# Mutational analysis of a minibinder against a sigma-70 region 2 domain

A helical surface that mixes exposed tryptophans with charged side chains poses a double problem: a binder must cover the nonpolar rings without stranding nearby charges away from water. The site studied here, on an RNA polymerase sigma-70 region 2 domain-containing protein from Chloroflexota, presented this problem to a 77-residue minibinder. All structures and binding changes described below were predicted computationally, and none was observed experimentally.

Target sequence: MDEMVQSDTLLLQQLRARHPLALEALYDRYAQTTYNLIWRMVDDPDLASELLVETFWQAWNDAPWLSEHGPSCGSWIYQLARQKSLQMIQEKSFFTEQVN

Starting binder: SDEEAEERIRELLEEIAELIRELRRRYRGEDGRDEFRRIMIIVFAFLASYRRRNRGPDPEDVIALLLLIVKFLKRFI

Co-folded model of the target and the binder:
Amino acid sequence: MDEMVQSDTLLLQQLRARHPLALEALYDRYAQTTYNLIWRMVDDPDLASELLVETFWQAWNDAPWLSEHGPSCGSWIYQLARQKSLQMIQEKSFFTEQVN
Amino acid sequence: SDEEAEERIRELLEEIAELIRELRRRYRGEDGRDEFRRIMIIVFAFLASYRRRNRGPDPEDVIALLLLIVKFLKRFI
């Protein structure tokens, strides 16, 4: 139980310290599941690949501001991915003039 | 160190160049050229996003950016 929490905590600590190897480790661990989440939301494989990379870039830039009481690595990455996907969906709706 | 970061950056740039060459071979013909162009537009947009956020170079930021470009390009090979 503690070992799983420490592994996530250590990875986030290294990312907060701006170690690029931590970003690579984060990507390798979570990219496929994150891609699947995005693809289910946007239903466009190329757009999902774009949003995947943007998600991890956002994670890199946001990591120094994470609270130490925040979510696990996986939960945090999935939250960023959902936020980026929703932004993209809203931008498409704005340009297509959806009624509601 | 600065030497380690410079070496890593060089390695990533060489890998990106090789991936782009592989993508050019893979995406031939009319339809392939359109897909290659789309891939490269995303790469250039990603690079432009970096320039907007940073006023000065930080080797860790450059390495992170290049790592993500490598990972992105590998999705199309």
């Amino acid at each position: 139980m503690d070992e799983m929490v420490q592994s996530d905590t250590l990875l986030l600590q290294q990312l907060r310290a701006r170690h690029p190897l931590a970003l690579e480790a984060l990507y390798d661990r979570y990219a496929q599941t994150t891609y699947n989440l995005i693809w289910r939301m946007v239903d466009d494989p190329d757009l999902a690949s774009e949003l995947l990379v943007e998600t991890f870039w956002q994670a890199w830039n946001d990591a120094p501001w994470l609270s130490e009481h925040g979510p696990s690595c996986g939960s945090w990455i999935y939250q960023l991915a959902r936020q980026k996907s929703l932004q993209m969906i809203q931008e498409k709706s704005f340009f297509t003039e959806q009624v509601n | 160190s600065d030497e380690e970061a410079e070496e890593r950056i060089r390695e990533l740039l060489e890998e990106i160049a090789e991936l782009i060459r592989e993508l050019r071979r893979r995406y031939r013909g009319e339809d392939g050229r359109d897909e290659f162009r789309r891939i490269m537009i995303i790469v250039f947009a990603f690079l432009a996003s970096y320039r907007r956020r940073n006023r000065g170079p930080d080797p860790e930021d450059v390495i992170a950016l290049l790592l993500l470009i490598v990972k992105f390009l590998k999705r199309f090979i």

The starting design faced the target mainly through helices 2 and 3. Each variant was made from, and compared with, the best design up to that point, called the current lead. Target residues are identified as such, and all others belong to the binder.

## 1. R8Q/E60P/L68A

R8Q/E60P/L68A scored far below the starting design and yielded no reliable bound structure. R8 in helix 1 had formed a salt bridge with target E24. In helix 3, E60 had rested against target P20 and W60, and L68 against target L23, F56 and W57. Alanine probably left that hydrophobic patch underfilled, and proline may have disturbed the helix, but the effects could not be separated.

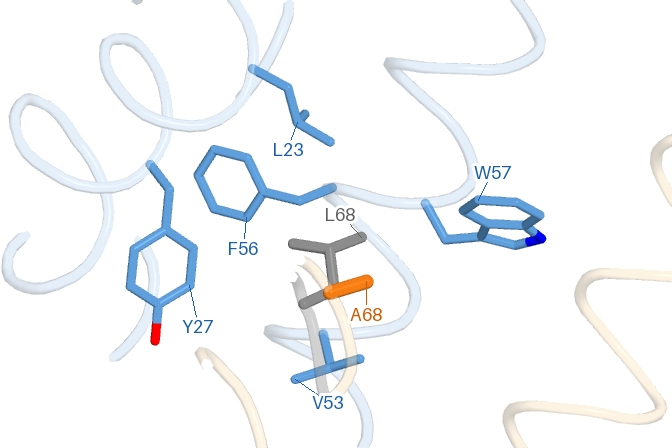
L68A laid onto the earlier pose near target L23, Y27, V53, F56 and W57, with the old side chain gray, the new one orange and target residues blue. Here and below, any dashes link polar atoms that lie close in one sampled model; the discussion ignores those that don't recur across predictions.

## 2. I42V/D61F/L65I

The calculation strongly disfavored I42V/D61F/L65I, leaving its placement uncertain. I42 in helix 2 had touched target E50, and L65 in helix 3 had touched target W57. The least conservative change was at D61, since phenylalanine could reproduce neither its salt bridge to target R18 nor its hydrogen bond to target W60.

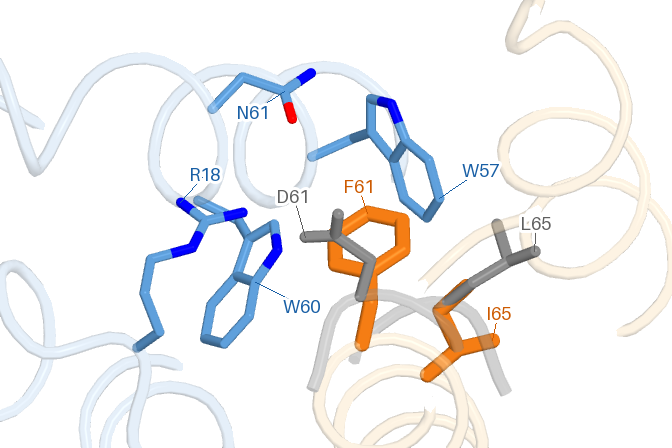
D61F and L65I beside target R18, W57, W60 and N61.

## 3. E35R/F72Y

With E35R/F72Y, computed binding went up. In helix 2, E35 had placed a negative charge near target D46, and arginine turned this repulsion into a salt bridge. In helix 3, Y72 kept the phenylalanine's contacts with target S49 and V53 and also reached target E50. Either mutation could have contributed, and both were carried forward in the current lead.

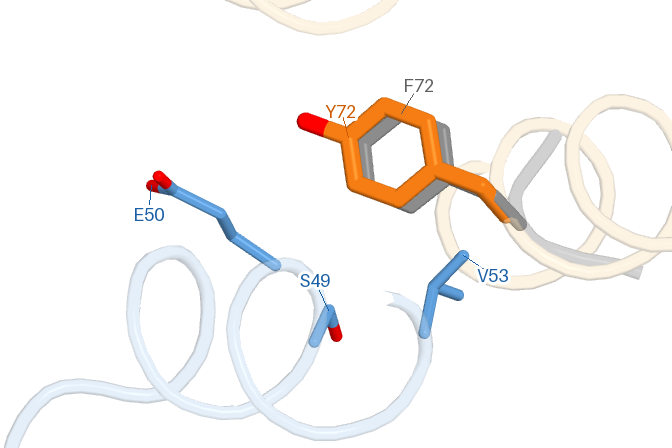
F72Y beside target S49, E50 and V53.

## 4. R8H/E60V/L67E

R8H/E60V/L67E scored far below the current lead, and no dependable complex emerged. R8 had paired with target E24, which L67 in helix 3 also touched, while E60 had lain against target R18, P20 and W60. Removing the arginine and introducing a glutamate plausibly created repulsion around target E24, although valine's poor helix propensity may also have mattered.

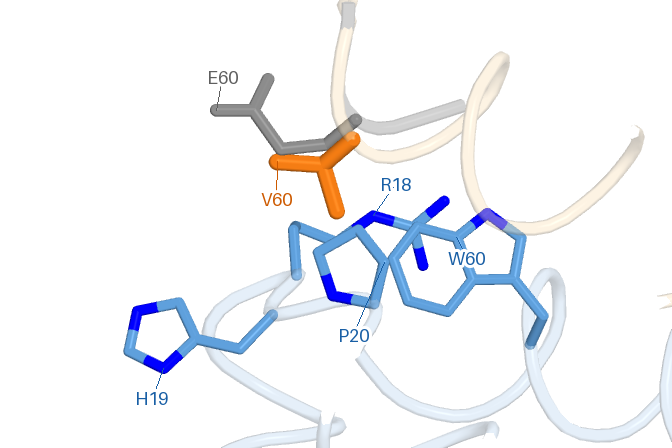
E60V overlaid on the earlier pose, with target R18, H19, P20 and W60.

## 5. I42V/F76Q

I42V/F76Q left computed binding essentially unchanged and was not retained. The smaller V42 still met target E50, whereas Q76, near the end of helix 3, only grazed target S49, against which phenylalanine had packed. Y72 lost target E50, and R75 lost its hydrogen bond and packing with target S49. These peripheral contacts appeared dispensable.

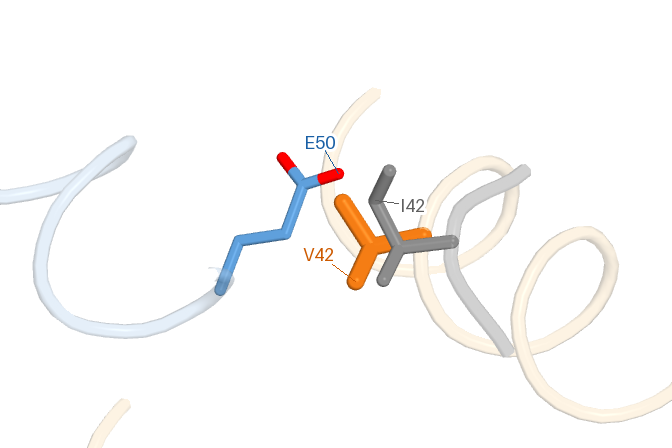
I42V next to target E50.

## 6. E60R/A64K

The modelled interaction became far weaker with E60R/A64K, and no convincing binding geometry was found. E60 had lain against target R18, P20 and W60, and A64 in helix 3 against target W60. Arginine would bring like charge toward target R18, while lysine would probably crowd a space that had suited a methyl group.

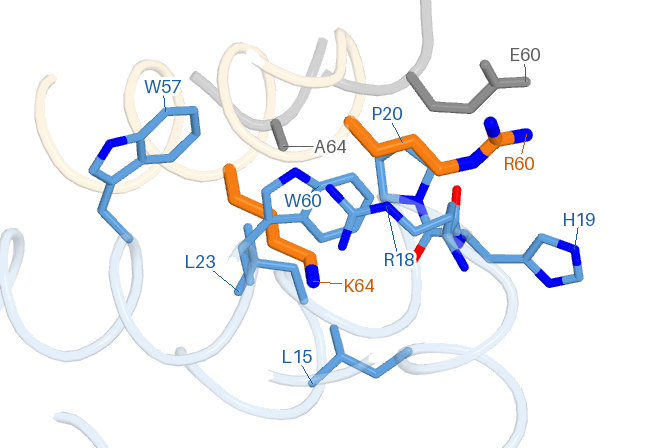
E60R and A64K superimposed on the earlier pose, among target L15, R18, H19, P20, L23, W57 and W60.

## 7. S49N/F76Y

S49N/F76Y scored level with the current lead, which was kept. S49 in helix 2 had only brushed target W57, and asparagine found no consistent partner. Y76 still touched target S49 and added packing and a hydrogen bond with target D46. Those gains may have been offset as Y72 lost target E50 and R75 stopped packing against target S49.

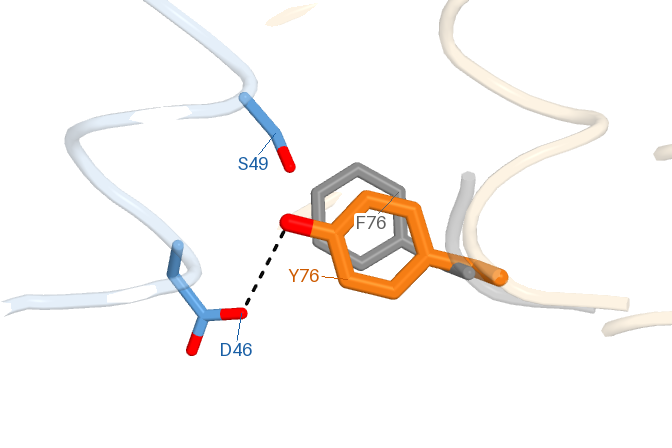
F76Y with target D46 and S49.

## 8. R35H/A64Y/L67F

Computed binding fell steeply for R35H/A64Y/L67F, which could not be placed reliably. Histidine, shorter and mostly neutral, was unlikely to preserve the R35 salt bridge to target D46. Bulky rings also replaced A64, against target W60, and L67, against target E24. As in variant 6, crowding at position 64 was a plausible but unproven cause.

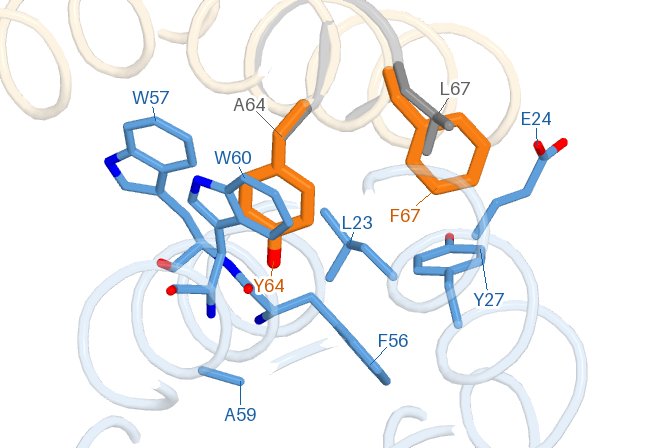
A64Y and L67F laid onto the earlier pose, near target L23, E24, Y27, F56, W57, A59 and W60.

## 9. A45R/D61E/L65V

A45R/D61E/L65V was favored by the calculation. A45 in helix 2 had lacked a stable partner, whereas arginine formed salt bridges with target E50 and E54. The longer E61 preserved the links to target R18 and W60 and also packed against that tryptophan, which E60 ceased to touch. V65 stayed on target W57.

Elsewhere, S49 and R53 gained hydrogen bonds to target W57 and N61, respectively, and L68 reached target V53. Better charge matching and a closer fit may both have helped, and all three mutations entered the current lead.

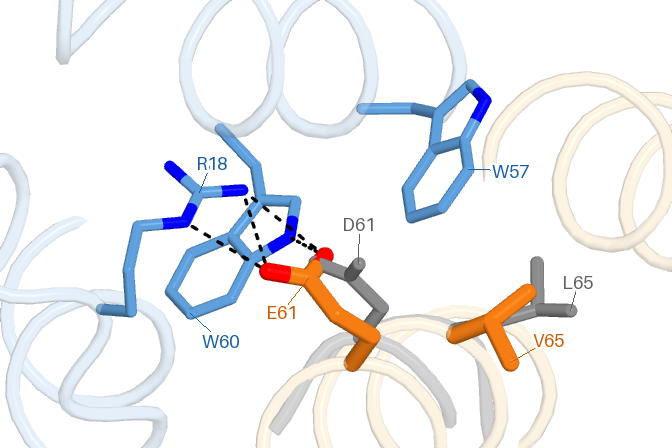
D61E and L65V alongside target R18, W57 and W60.

## 10. R35M/Y50F/L68M

The modelled interaction got weaker with R35M/Y50F/L68M. M35 gave up the salt bridge to target D46, while F50 in helix 2 remained on target W57. M68 kept target L23, V53 and F56 but exchanged target W57 for Y27. R45 also lost its pairing with target E50, and R53 left target N61. New packing of I42 on target E54 and L67 on target P20 apparently did not compensate.

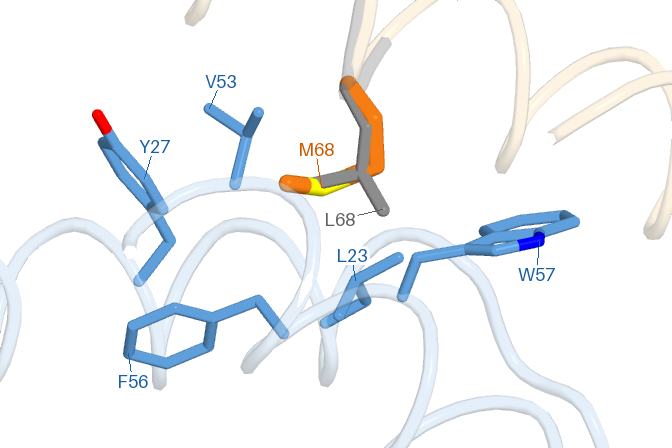
L68M among target L23, Y27, V53, F56 and W57.

## 11. R35D/E61Q

R35D/E61Q scored below the current lead. D35 no longer engaged target D46, and Q61 kept its hydrogen bond and packing with target W60 but lost the salt bridge to target R18. Although E60 regained target W60 and L67 reached target P20, the result suggested that one or both ion pairs mattered.

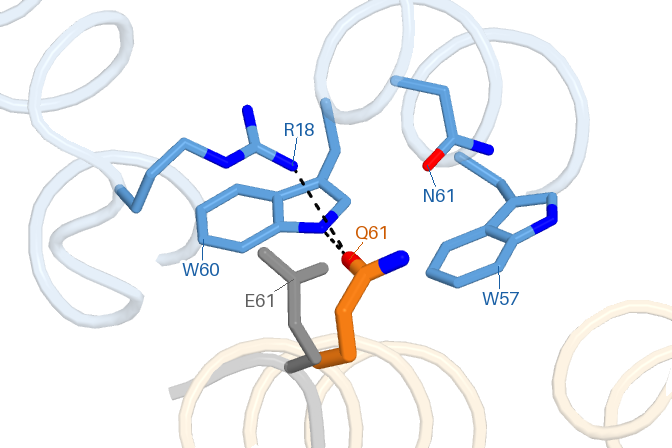
E61Q near target R18, W57, W60 and N61.

## 12. F46V/V65A/Y72R

F46V/V65A/Y72R was heavily disfavored by the calculation and gave no trustworthy complex. F46 in helix 2 had covered target V53, E54 and W57, V65 had touched target W57, and Y72 had met target S49, E50 and V53. Shrinking two side chains and charging the third probably stripped too much nonpolar cover from target V53 and W57.

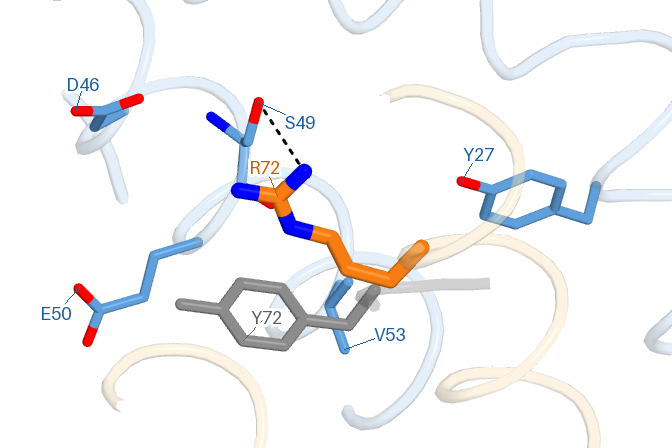
Y72R with target Y27, D46, S49, E50 and V53.

## 13. S49Q/R53S/K71T

Computed binding went down sharply with S49Q/R53S/K71T. Q49 still hydrogen-bonded to target W57 but no longer packed against it, and S53 in helix 2 lost target N61. In helix 3, K71 had formed salt bridges with target E24 and D28, whereas the short, neutral threonine kept only the contact with target Y27. R55 also approached the like charge of target R18, so several penalties probably combined.

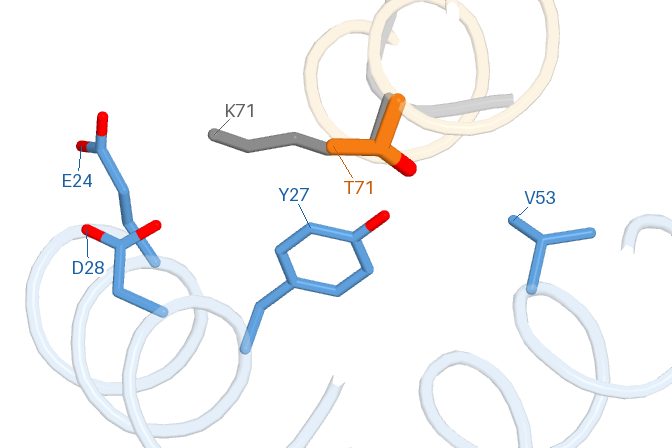
K71T beside target E24, Y27, D28 and V53.

## 14. E61K/F76Y

E61K/F76Y scored far below the current lead. K61 packed against target R18 and W60, but like charges replaced the salt bridge and the hydrogen bond disappeared. L68 lost target V53 and Y72 lost target E50, while E60 regained target W60. Y76 again hydrogen-bonded to target D46. Because F76Y had been tolerated in variant 7, the charge reversal was the likelier cause.

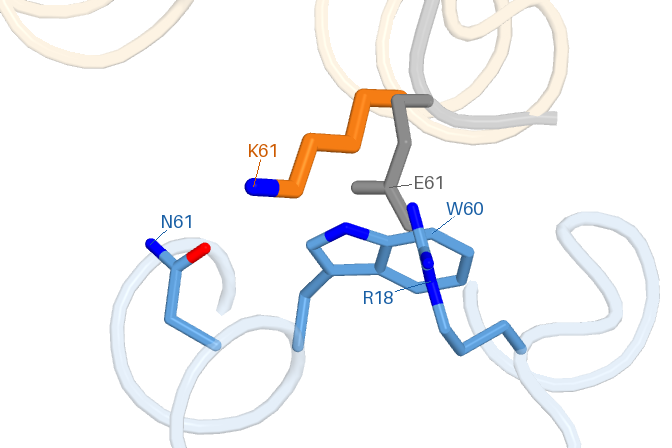
E61K facing target R18, W60 and N61.

## 15. R8Q/F46M/R53N

The modelled interaction was about as strong with R8Q/F46M/R53N, and the current lead stood. Q8 lost the salt bridge to target E24 and only skimmed target L21. M46 no longer touched target E54 but still covered target V53 and W57, N53 kept the hydrogen bond to target N61, and L67 reached target P20. Methionine thus seemed an adequate substitute for the ring, and the R8 ion pair looked nonessential.

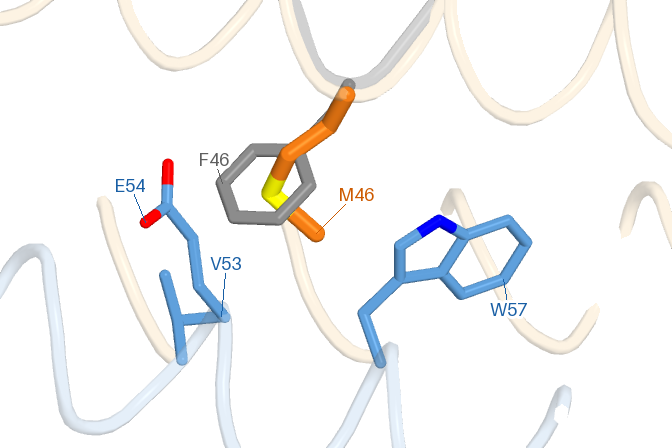
F46M against target V53, E54 and W57.

## 16. R38K/R45T/V65Y

R38K/R45T/V65Y made the modelled interaction much weaker. Neither residue at position 38 in helix 2 had a lasting target contact, but T45 forfeited the salt bridges to target E50 and E54. Y65 remained on target W57, while F46 lost that tryptophan, L68 lost target V53 and L67 gained target P20. Lost charge pairing and disruption by the bulky tyrosine were both plausible explanations.

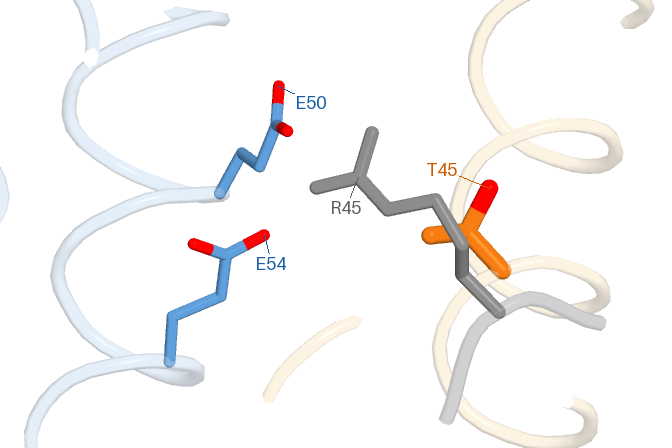
R45T near target E50 and E54.

## The final design and the requirements of the site

Variant 9 was the best design overall. It carried E35R/A45R/D61E/L65V/F72Y, scored above the starting binder and had a confidently predicted interface.

Final binder: SDEEAEERIRELLEEIAELIRELRRRYRGEDGRDRFRRIMIIVFRFLASYRRRNRGPDPEEVIAVLLLIVKYLKRFI

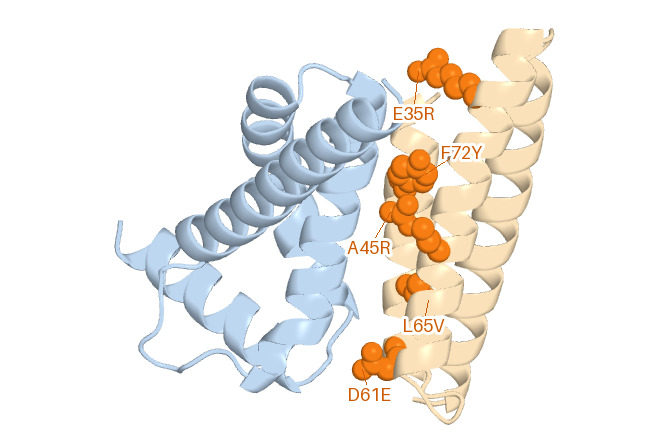
The final complex, with the target pale blue, the binder pale orange and side chains that differ from the start as orange spheres.

Although mutations were always tested in groups, the predictions consistently favored a hydrophobic center bordered by complementary charges. The center called for a large nonpolar residue at position 46, leucine at 68 and aromatic residues at 50 and 72, together covering target L23, V53, F56 and W57. Alanine at 64 and valine at 65 fitted against the target's tryptophans.

Around that center, the calculation favored arginine at 35 for target D46, arginine at 45 for target E50 and E54, lysine at 71 for target E24 and D28, and glutamate at 61 for target R18 and W60. Positions 8, 42 and 76 appeared more tolerant. Variants that replaced E60, enlarged A64, shrank F46 or L68, or set like charges together were all disfavored, making these the changes the predictions advised against.